# Substitutions in a minibinder against CheZ

The target was the chemotaxis protein CheZ from Thioclava.

Target sequence: MQQQARRVPLADLTARVGRELEALARMSISLQRALSASGIDSSLAPQIIRELQSIDRISQSLEDLGVFVSTLAEQISPDLACDADPIFASLRLQDLADALDPQHFTEIETRASEGDVSWL

Starting binder: MKLSRFIIAIIRIIKKRLRKQYNILKSIAKILKKMLKAFPEEGADGELYKYLKKIIKAVKRFQKRIKKLYKIVSKI

Predicted starting complex, target first:
Amino acid sequence: MQQQARRVPLADLTARVGRELEALARMSISLQRALSASGIDSSLAPQIIRELQSIDRISQSLEDLGVFVSTLAEQISPDLACDADPIFASLRLQDLADALDPQHFTEIETRASEGDVSWL
Amino acid sequence: MKLSRFIIAIIRIIKKRLRKQYNILKSIAKILKKMLKAFPEEGADGELYKYLKKIIKAVKRFQKRIKKLYKIVSKI
Repeated sequence: MQQQARRVPLADLTARVGRELEALARMSISLQRALSASGIDSSLAPQIIRELQSIDRISQSLEDLGVFVSTLAEQISPDLACDADPIFASLRLQDLADALDPQHFTEIETRASEGDVSWL
Repeated sequence: MKLSRFIIAIIRIIKKRLRKQYNILKSIAKILKKMLKAFPEEGADGELYKYLKKIIKAVKRFQKRIKKLYKIVSKI
């Protein structure tokens, strides 16, 4: 029942956040492709279609933000660190926790015990 | 308005992905806010503190845009 305060370099965490924002940009592109392929724009009001088409602008802005954050991380002193526990304590998305936590292999432990059905 | 079963399935996929993006952005904003407390507000790293604040605001703006899209799609 021992607690250990785990420190995470801010530069590494910042770089990982940047990469996750770039991944969100790619997810937005996938969404836009699904909209285009569906033919949904012939079935919906033009105003609704115009709002959905803003996904492309959002994707471009997310990509730019992700690149900026990743570049900013290179300027952060490697000596700056923070306590990992408060940062990750409320995180419920397992895939995001695995992506942002450089020192944690929760993914391997979880998959070994449950199989693949729990991803739903 | 008449929607085919195919289009309804596409709308459900879109809703699921928008909800996932919203939740990821929400979590990223929380993490960045906690990280901000570890940056010095002044000194050599004070500019990094200012940039991080702007990044948090940008992430929250995207979070709001995704939430708006989710609401629009949910009303179809």

All structures and outcomes here were computed, not measured.

## Trial 1: Gln21→Tyr, Ile31→Leu, Phe39→Trp, Ala58→Ile

Binder Gln21 hydrogen-bonded to the target's Ser28 and Leu24 backbone, while Ile31, Phe39 and Ala58 met hydrophobic target residues. According to the prediction, the variant bound far worse than the starting design, which remained the reference.

Tyr21 lost those hydrogen bonds, bonding to the target's Met27 backbone instead. Leu31 lost target Leu91, and Trp39 lost target Ile76. Added bulk may have disturbed the fit, but no substitution could be singled out.

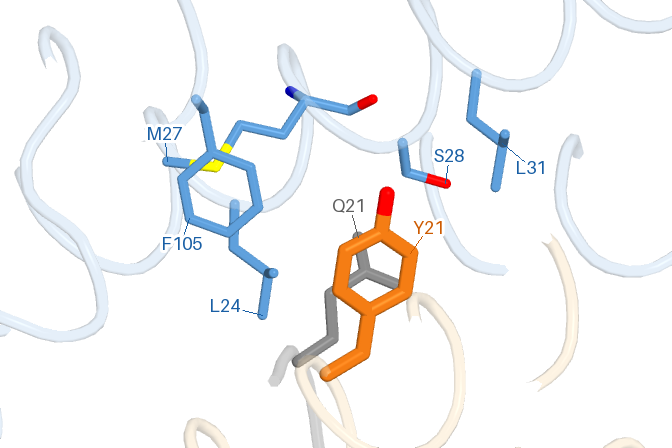
Gln21→Tyr, with the old side chain gray, the new one orange, and target residues including Leu24, Met27 and Ser28 blue. Only one of the repeated predictions is pictured each time, with dashes for its possible hydrogen bonds; the text goes by what most predictions agree on, which may be fewer bonds.

## Trial 2: Leu3→Ile, Phe6→Lys, Ile28→Arg, Tyr51→Ser

Binder Phe6 touched target Ser38, and Tyr51 lay against target Phe68 and Leu72; Leu3 and Ile28 only grazed the target. It would seem that these substitutions left predicted affinity far lower.

The variant could not be placed reliably, so its contacts were unknown. Removing aromatic rings and putting a charge near target leucines were plausible causes.

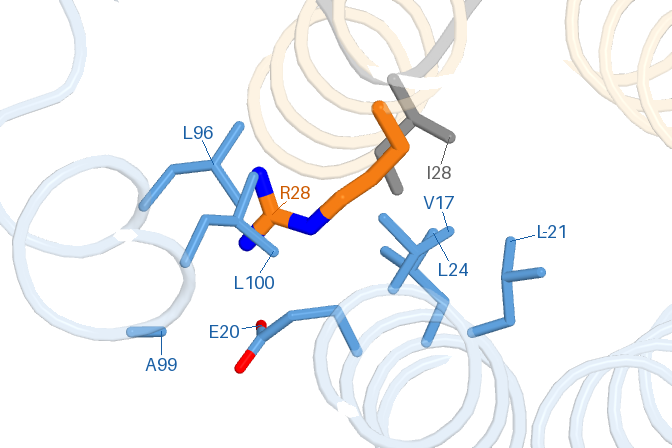
Ile28→Arg, overlaid on the reference pose, near target Val17, Glu20, Leu21 and Leu24.

## Trial 3: Ile7→Gln, Asp45→Gln

Binder Ile7 rested on target Ile40, and Asp45 brushed target Leu80. My read of the prediction: probably a gain in affinity. This variant became the reference.

Gln7 kept target Ile40, which binder Leu3 now also reached. Gln45 settled against target Ser77 and Leu80 and hydrogen-bonded to the Ser77 backbone. Its amide may have secured that loop by donating a hydrogen bond, which aspartate cannot, although neither substitution was tested alone.

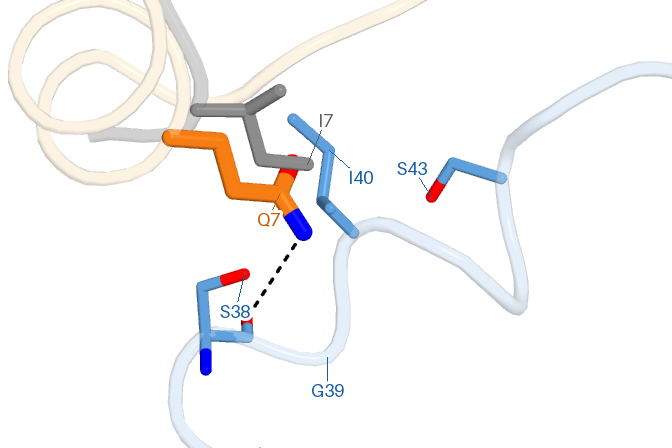
Ile7→Gln beside target Ser38, Gly39, Ile40 and Ser43.

## Trial 4: Ser27→Glu, Ile28→Leu

Binder Ser27 skimmed target Leu91, Leu93 and Leu96, while Ile28 contacted target Leu21 and Leu96. Computed binding stayed put, as did the reference.

Glu27 engaged its neighbouring leucines more fully, and Leu28 added target Val17. Extra contact brought no evident benefit.

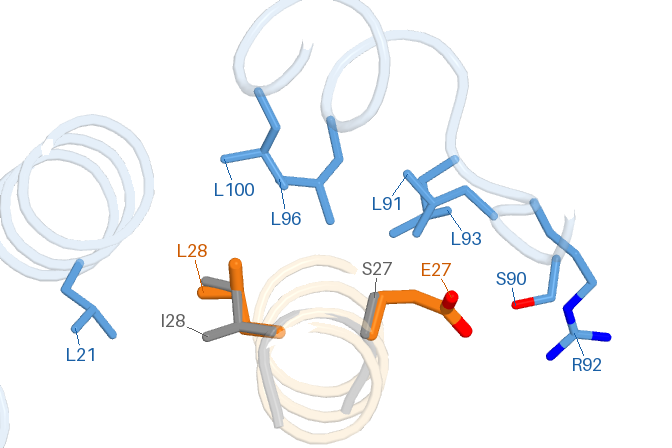
Ile28→Leu and Ser27→Glu near target Leu21, Leu91, Leu93 and Leu96.

## Trial 5: Leu3→Thr, Gln7→Met, Ile72→Leu, Ile76→Lys

Binder Leu3 and Gln7 touched target Ile40; binder Ile72 and Ile76 shared target Ile48. The predicted result was a large loss in binding relative to the reference.

Met7 retained its partner, but Thr3 had no stable one. Leu72 lost target Ile48, and Lys76 scarcely reached it. Weaker hydrophobic contact at both ends of the binder probably contributed.

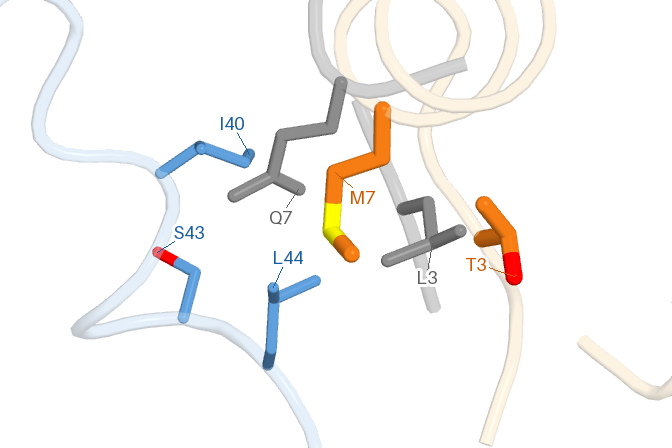
Gln7→Met and Leu3→Thr near target Ile40, Ser43 and Leu44, with the old binder overlaid on the new pose.

## Trial 6: Ile10→Val, Lys54→Ala, Phe62→Ile, Lys68→Arg

Binder Phe62 spanned target Ile58, Ser61, Leu62 and Leu65. Ile10 touched target Ser38, Lys68 formed a salt bridge with target Glu51, and Lys54 had no lasting partner. With these substitutions, modelled affinity rose, and the variant became the reference.

Ile62 kept target Ser61 and Leu62, while binder Leu25 and Ile66 gained target Leu62 and Ile58, respectively. Val10 added target Ala34, Arg68 preserved the salt bridge, and Ala54 stayed uninvolved. Smaller side chains may have let the helices nest better, but the credit belonged to the group.

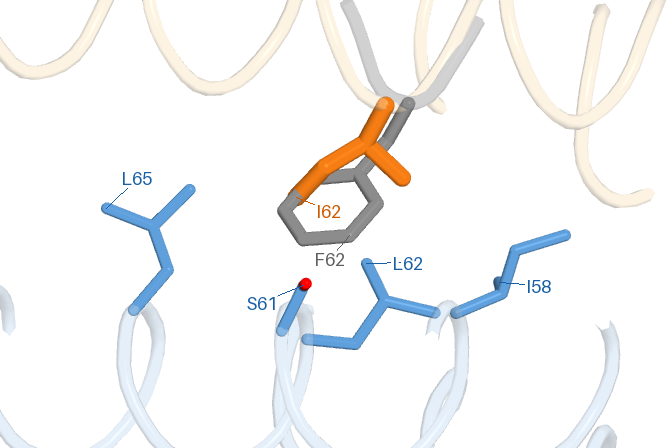
Phe62→Ile beside target Ile58, Ser61, Leu62 and Leu65.

## Trial 7: Ser27→Glu, Ile55→Ser

Binder Ser27 lightly touched target Leu91, Leu93 and Leu96, and Ile55 sat against target Leu65, Phe68 and Val69. According to the prediction, the variant bound about as well as the reference, which was kept.

Glu27 gained contact while Ser55 largely withdrew. Either the effects cancelled, or binder Ile55 mattered less than its surroundings suggested.

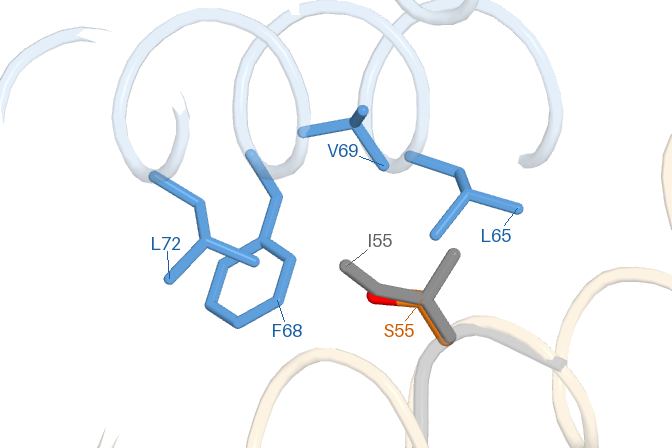
Ile55→Ser near target Leu65, Phe68, Val69 and Leu72.

## Trial 8: Ile14→Arg, Ile28→Val, Tyr51→Phe, Val59→Ile

Binder Ile14 met target Leu35, and Tyr51 met target Phe68 and Leu72; Ile28 and Val59 made marginal contact. These substitutions appeared to leave computed affinity much lower.

Arg14 shifted to target Leu31 and Ile55. Phe51 kept the tyrosine's partners, while Val28 and Ile59 reached target Leu96 and Leu65, respectively. Arginine's charge among hydrophobic residues was the likeliest cost, though it was not isolated.

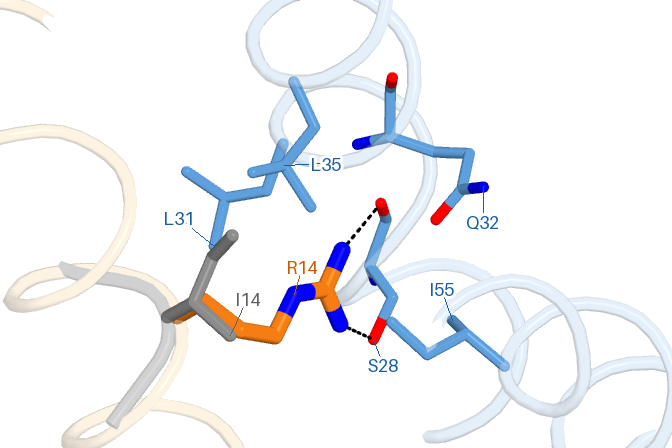
Ile14→Arg near target Leu31, Leu35 and Ile55.

## Trial 9: Gln21→Lys, Ala38→Ser, Arg68→Ala, Ile76→Val

Binder Gln21 hydrogen-bonded to target Leu24 and Ser28, and Arg68 paired with target Glu51. Ala38 touched target Leu10, and binder Ile76 touched target Leu44 and Ile48. My read of the prediction: probably a loss in affinity.

Lys21 kept the hydrogen bonds, and Ser38 and Val76 retained their partners, but Ala68 gave up the salt bridge. That loss, or lysine's charge in a largely hydrophobic site, could explain the result.

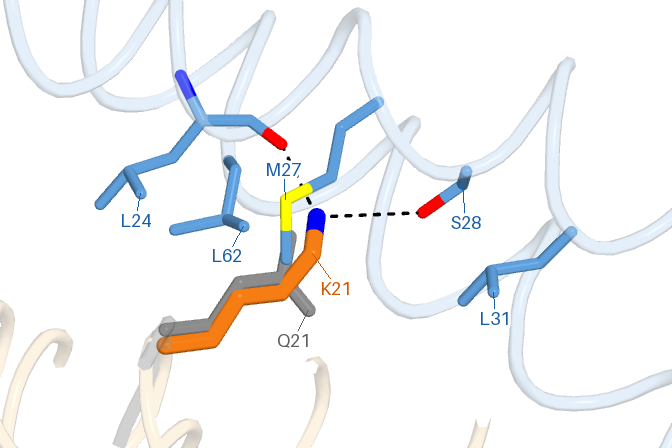
Gln21→Lys near target Leu24, Met27 and Ser28.

## Trial 10: Ala38→Thr, Ile55→Ser

Binder Ala38 contacted target Leu10, and Ile55 contacted the patch around target Phe68. Predicted binding stayed put, leaving the reference unchanged.

Thr38 moved to target Cys82, and Ser55 again made only faint contact. This strengthened the inference that binder Ile55 was dispensable.

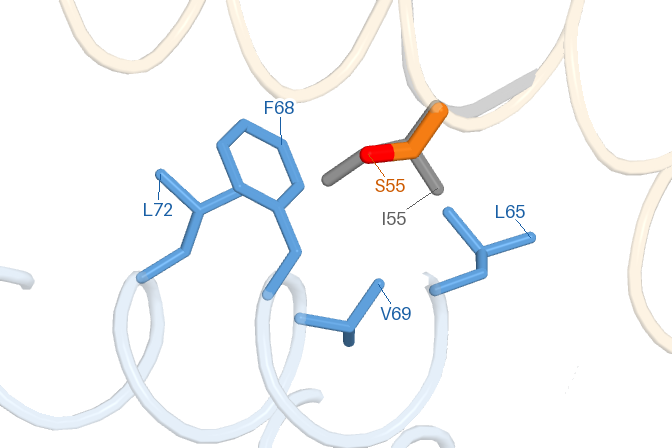
Ile55→Ser beside target Leu65, Phe68, Val69 and Leu72.

## Trial 11: Gln21→Met, Ser27→Glu

Binder Gln21 hydrogen-bonded to target Leu24 and Ser28, while Ser27 grazed the leucines around target Leu93. The computed result was parity with the reference, which stood.

Met21 lay against target Leu24, Met27 and Ser28 without hydrogen bonds, and Glu27 again reached the leucines. A flexible, uncharged side chain apparently sufficed at position 21.

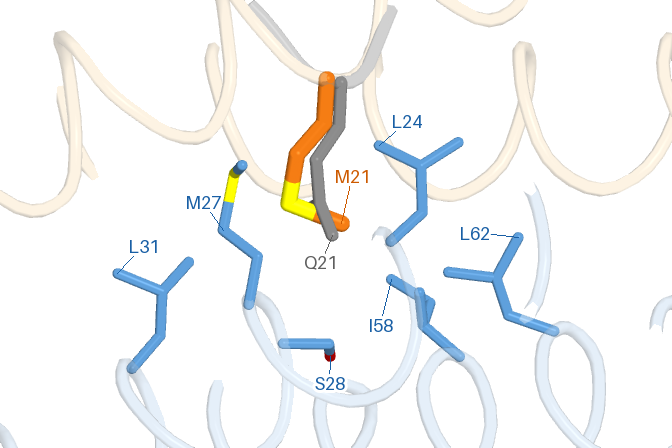
Gln21→Met near target Leu24, Met27 and Ser28.

## Trial 12: Leu48→Tyr, Ala58→Phe, Ile62→Trp, Ile76→Phe

In that order, the old binder residues touched patches around target Leu72, Leu65, Leu62 and Ile48. With these aromatic substitutions, modelled affinity fell sharply.

The rings kept the old partners, and Tyr48 added a hydrogen bond to the target's Gln75 backbone. Elsewhere, binder Leu25 lost target Leu62, and binder Leu69 lost target Ile55. The added bulk may have propped the helices apart.

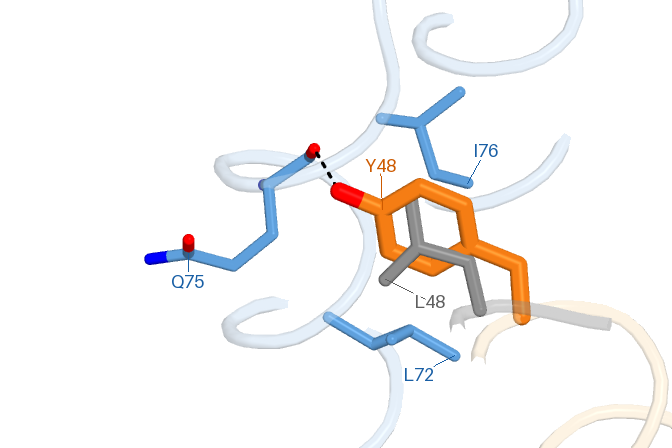
Leu48→Tyr beside target Leu72, Gln75 and Ile76.

## Trial 13: Phe6→Tyr, Ile76→Val

Binder Phe6 touched target Ser38, and binder Ile76 touched target Leu44 and Ile48. According to the prediction, the variant bound much like the reference, which was retained.

Tyr6 kept its partner, while Val76 held only target Ile48. This tolerance suggested that valine was not the main problem in trial 9.

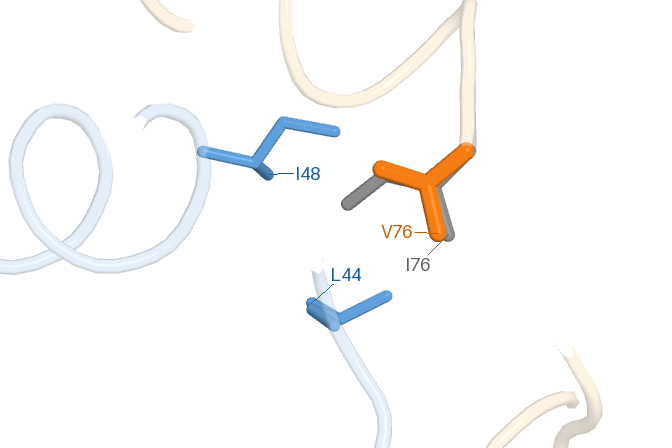
Ile76→Val beside target Leu44 and Ile48.

## Trial 14: Lys20→Arg, Gln21→Met

Binder Lys20 brushed target Met27, and Gln21 hydrogen-bonded to target Leu24 and Ser28. The pair seemed to leave predicted affinity where it was, and was not adopted.

Arg20 formed a salt bridge with target Asp95, while Met21 again gave up the hydrogen bonds. An added salt bridge thus did not guarantee a net gain.

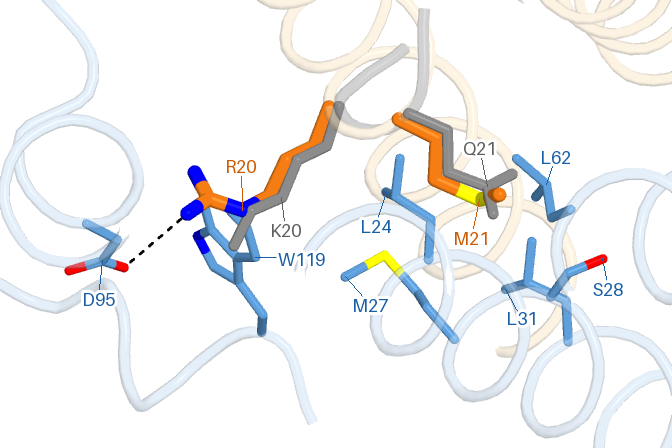
Gln21→Met and Lys20→Arg near target Leu24, Met27, Ser28 and Asp95.

## Trial 15: Val10→Thr, Leu25→Pro, Pro40→Gly, Leu69→Val

Binder Leu25 met target Leu24 and Leu62, and Leu69 met target Leu52 and Ile55. Val10 touched target Ala34 and Ser38, and Pro40 touched target Leu80. My read of the prediction: probably a large loss in affinity.

Every substituted position shed contact, releasing target Ala34, Leu62, Leu80 and Leu52. Proline, which lacks a backbone amide hydrogen, may also have distorted the binder's first helix.

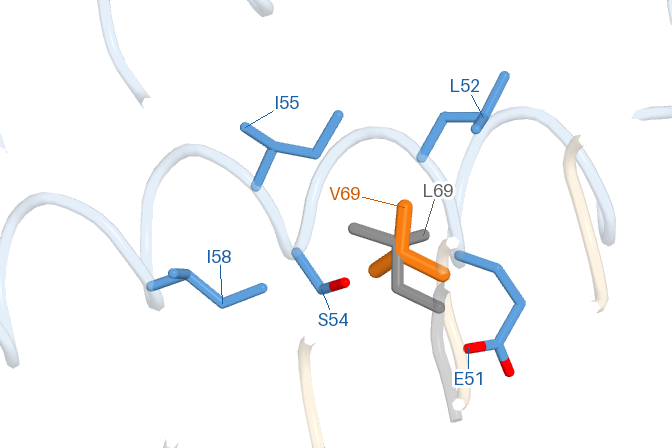
Leu69→Val near target Glu51, Leu52 and Ile55.

## Trial 16: Ile31→Val, Leu48→Val, Arg65→Gln, Val73→Leu

Binder Ile31 touched target Ile87 and Leu91, and Leu48 touched target Leu72, Gln75 and Ile76. Arg65 hydrogen-bonded to target Ser61, and Val73 grazed target Leu52. Computed binding stayed put, and the reference stood.

Val31 added target Leu13, and Leu73 engaged target Leu52, but Val48 lost target Gln75 and Gln65 lacked the hydrogen bond. These changes may have balanced.

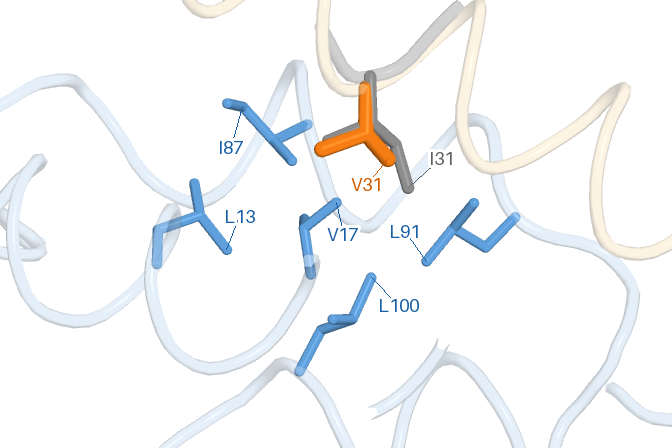
Ile31→Val near target Leu13, Ile87 and Leu91.

## The final design

The best design came from trial 6 and carried Ile7→Gln, Ile10→Val, Asp45→Gln, Lys54→Ala, Phe62→Ile and Lys68→Arg. It was predicted to bind far better than the start, with a confidently modelled interface.

Final binder: MKLSRFQIAVIRIIKKRLRKQYNILKSIAKILKKMLKAFPEEGAQGELYKYLKAIIKAVKRIQKRIKRLYKIVSKI

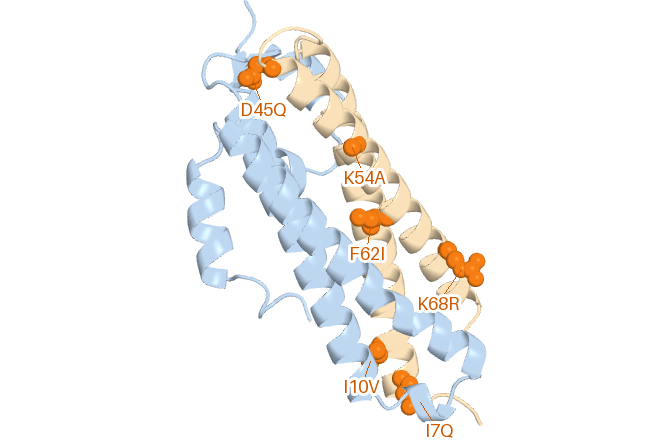
The final complex, with the target pale blue, the binder pale orange, and side chains that differ from the start as orange spheres.

## What the predictions favored

The predictions favored a long hydrophobic face of mostly medium-sized side chains. Binder Ile14, Leu18, Ile24, Leu25, Ile31, Leu32 and Met35 carried it on the first helix, Phe39 and Pro40 in the loop, and Leu48, Tyr51, Ile62, Ile66 and Leu69 on the second helix. Small residues suited binder positions 10 and 58, and isoleucine or valine suited position 76.

Favored polar contacts included binder Gln7 and Gln45 bonding to the target backbone, and a positive residue at 68 facing target Glu51. Binder position 21 accepted glutamine or methionine, and 55 tolerated serine.

The predictions argued against larger aromatics along the interface, positive charges at binder positions 14, 21, 28 or 76, and proline within a helix. Each warning came from grouped substitutions, so it remained an inference for any single position.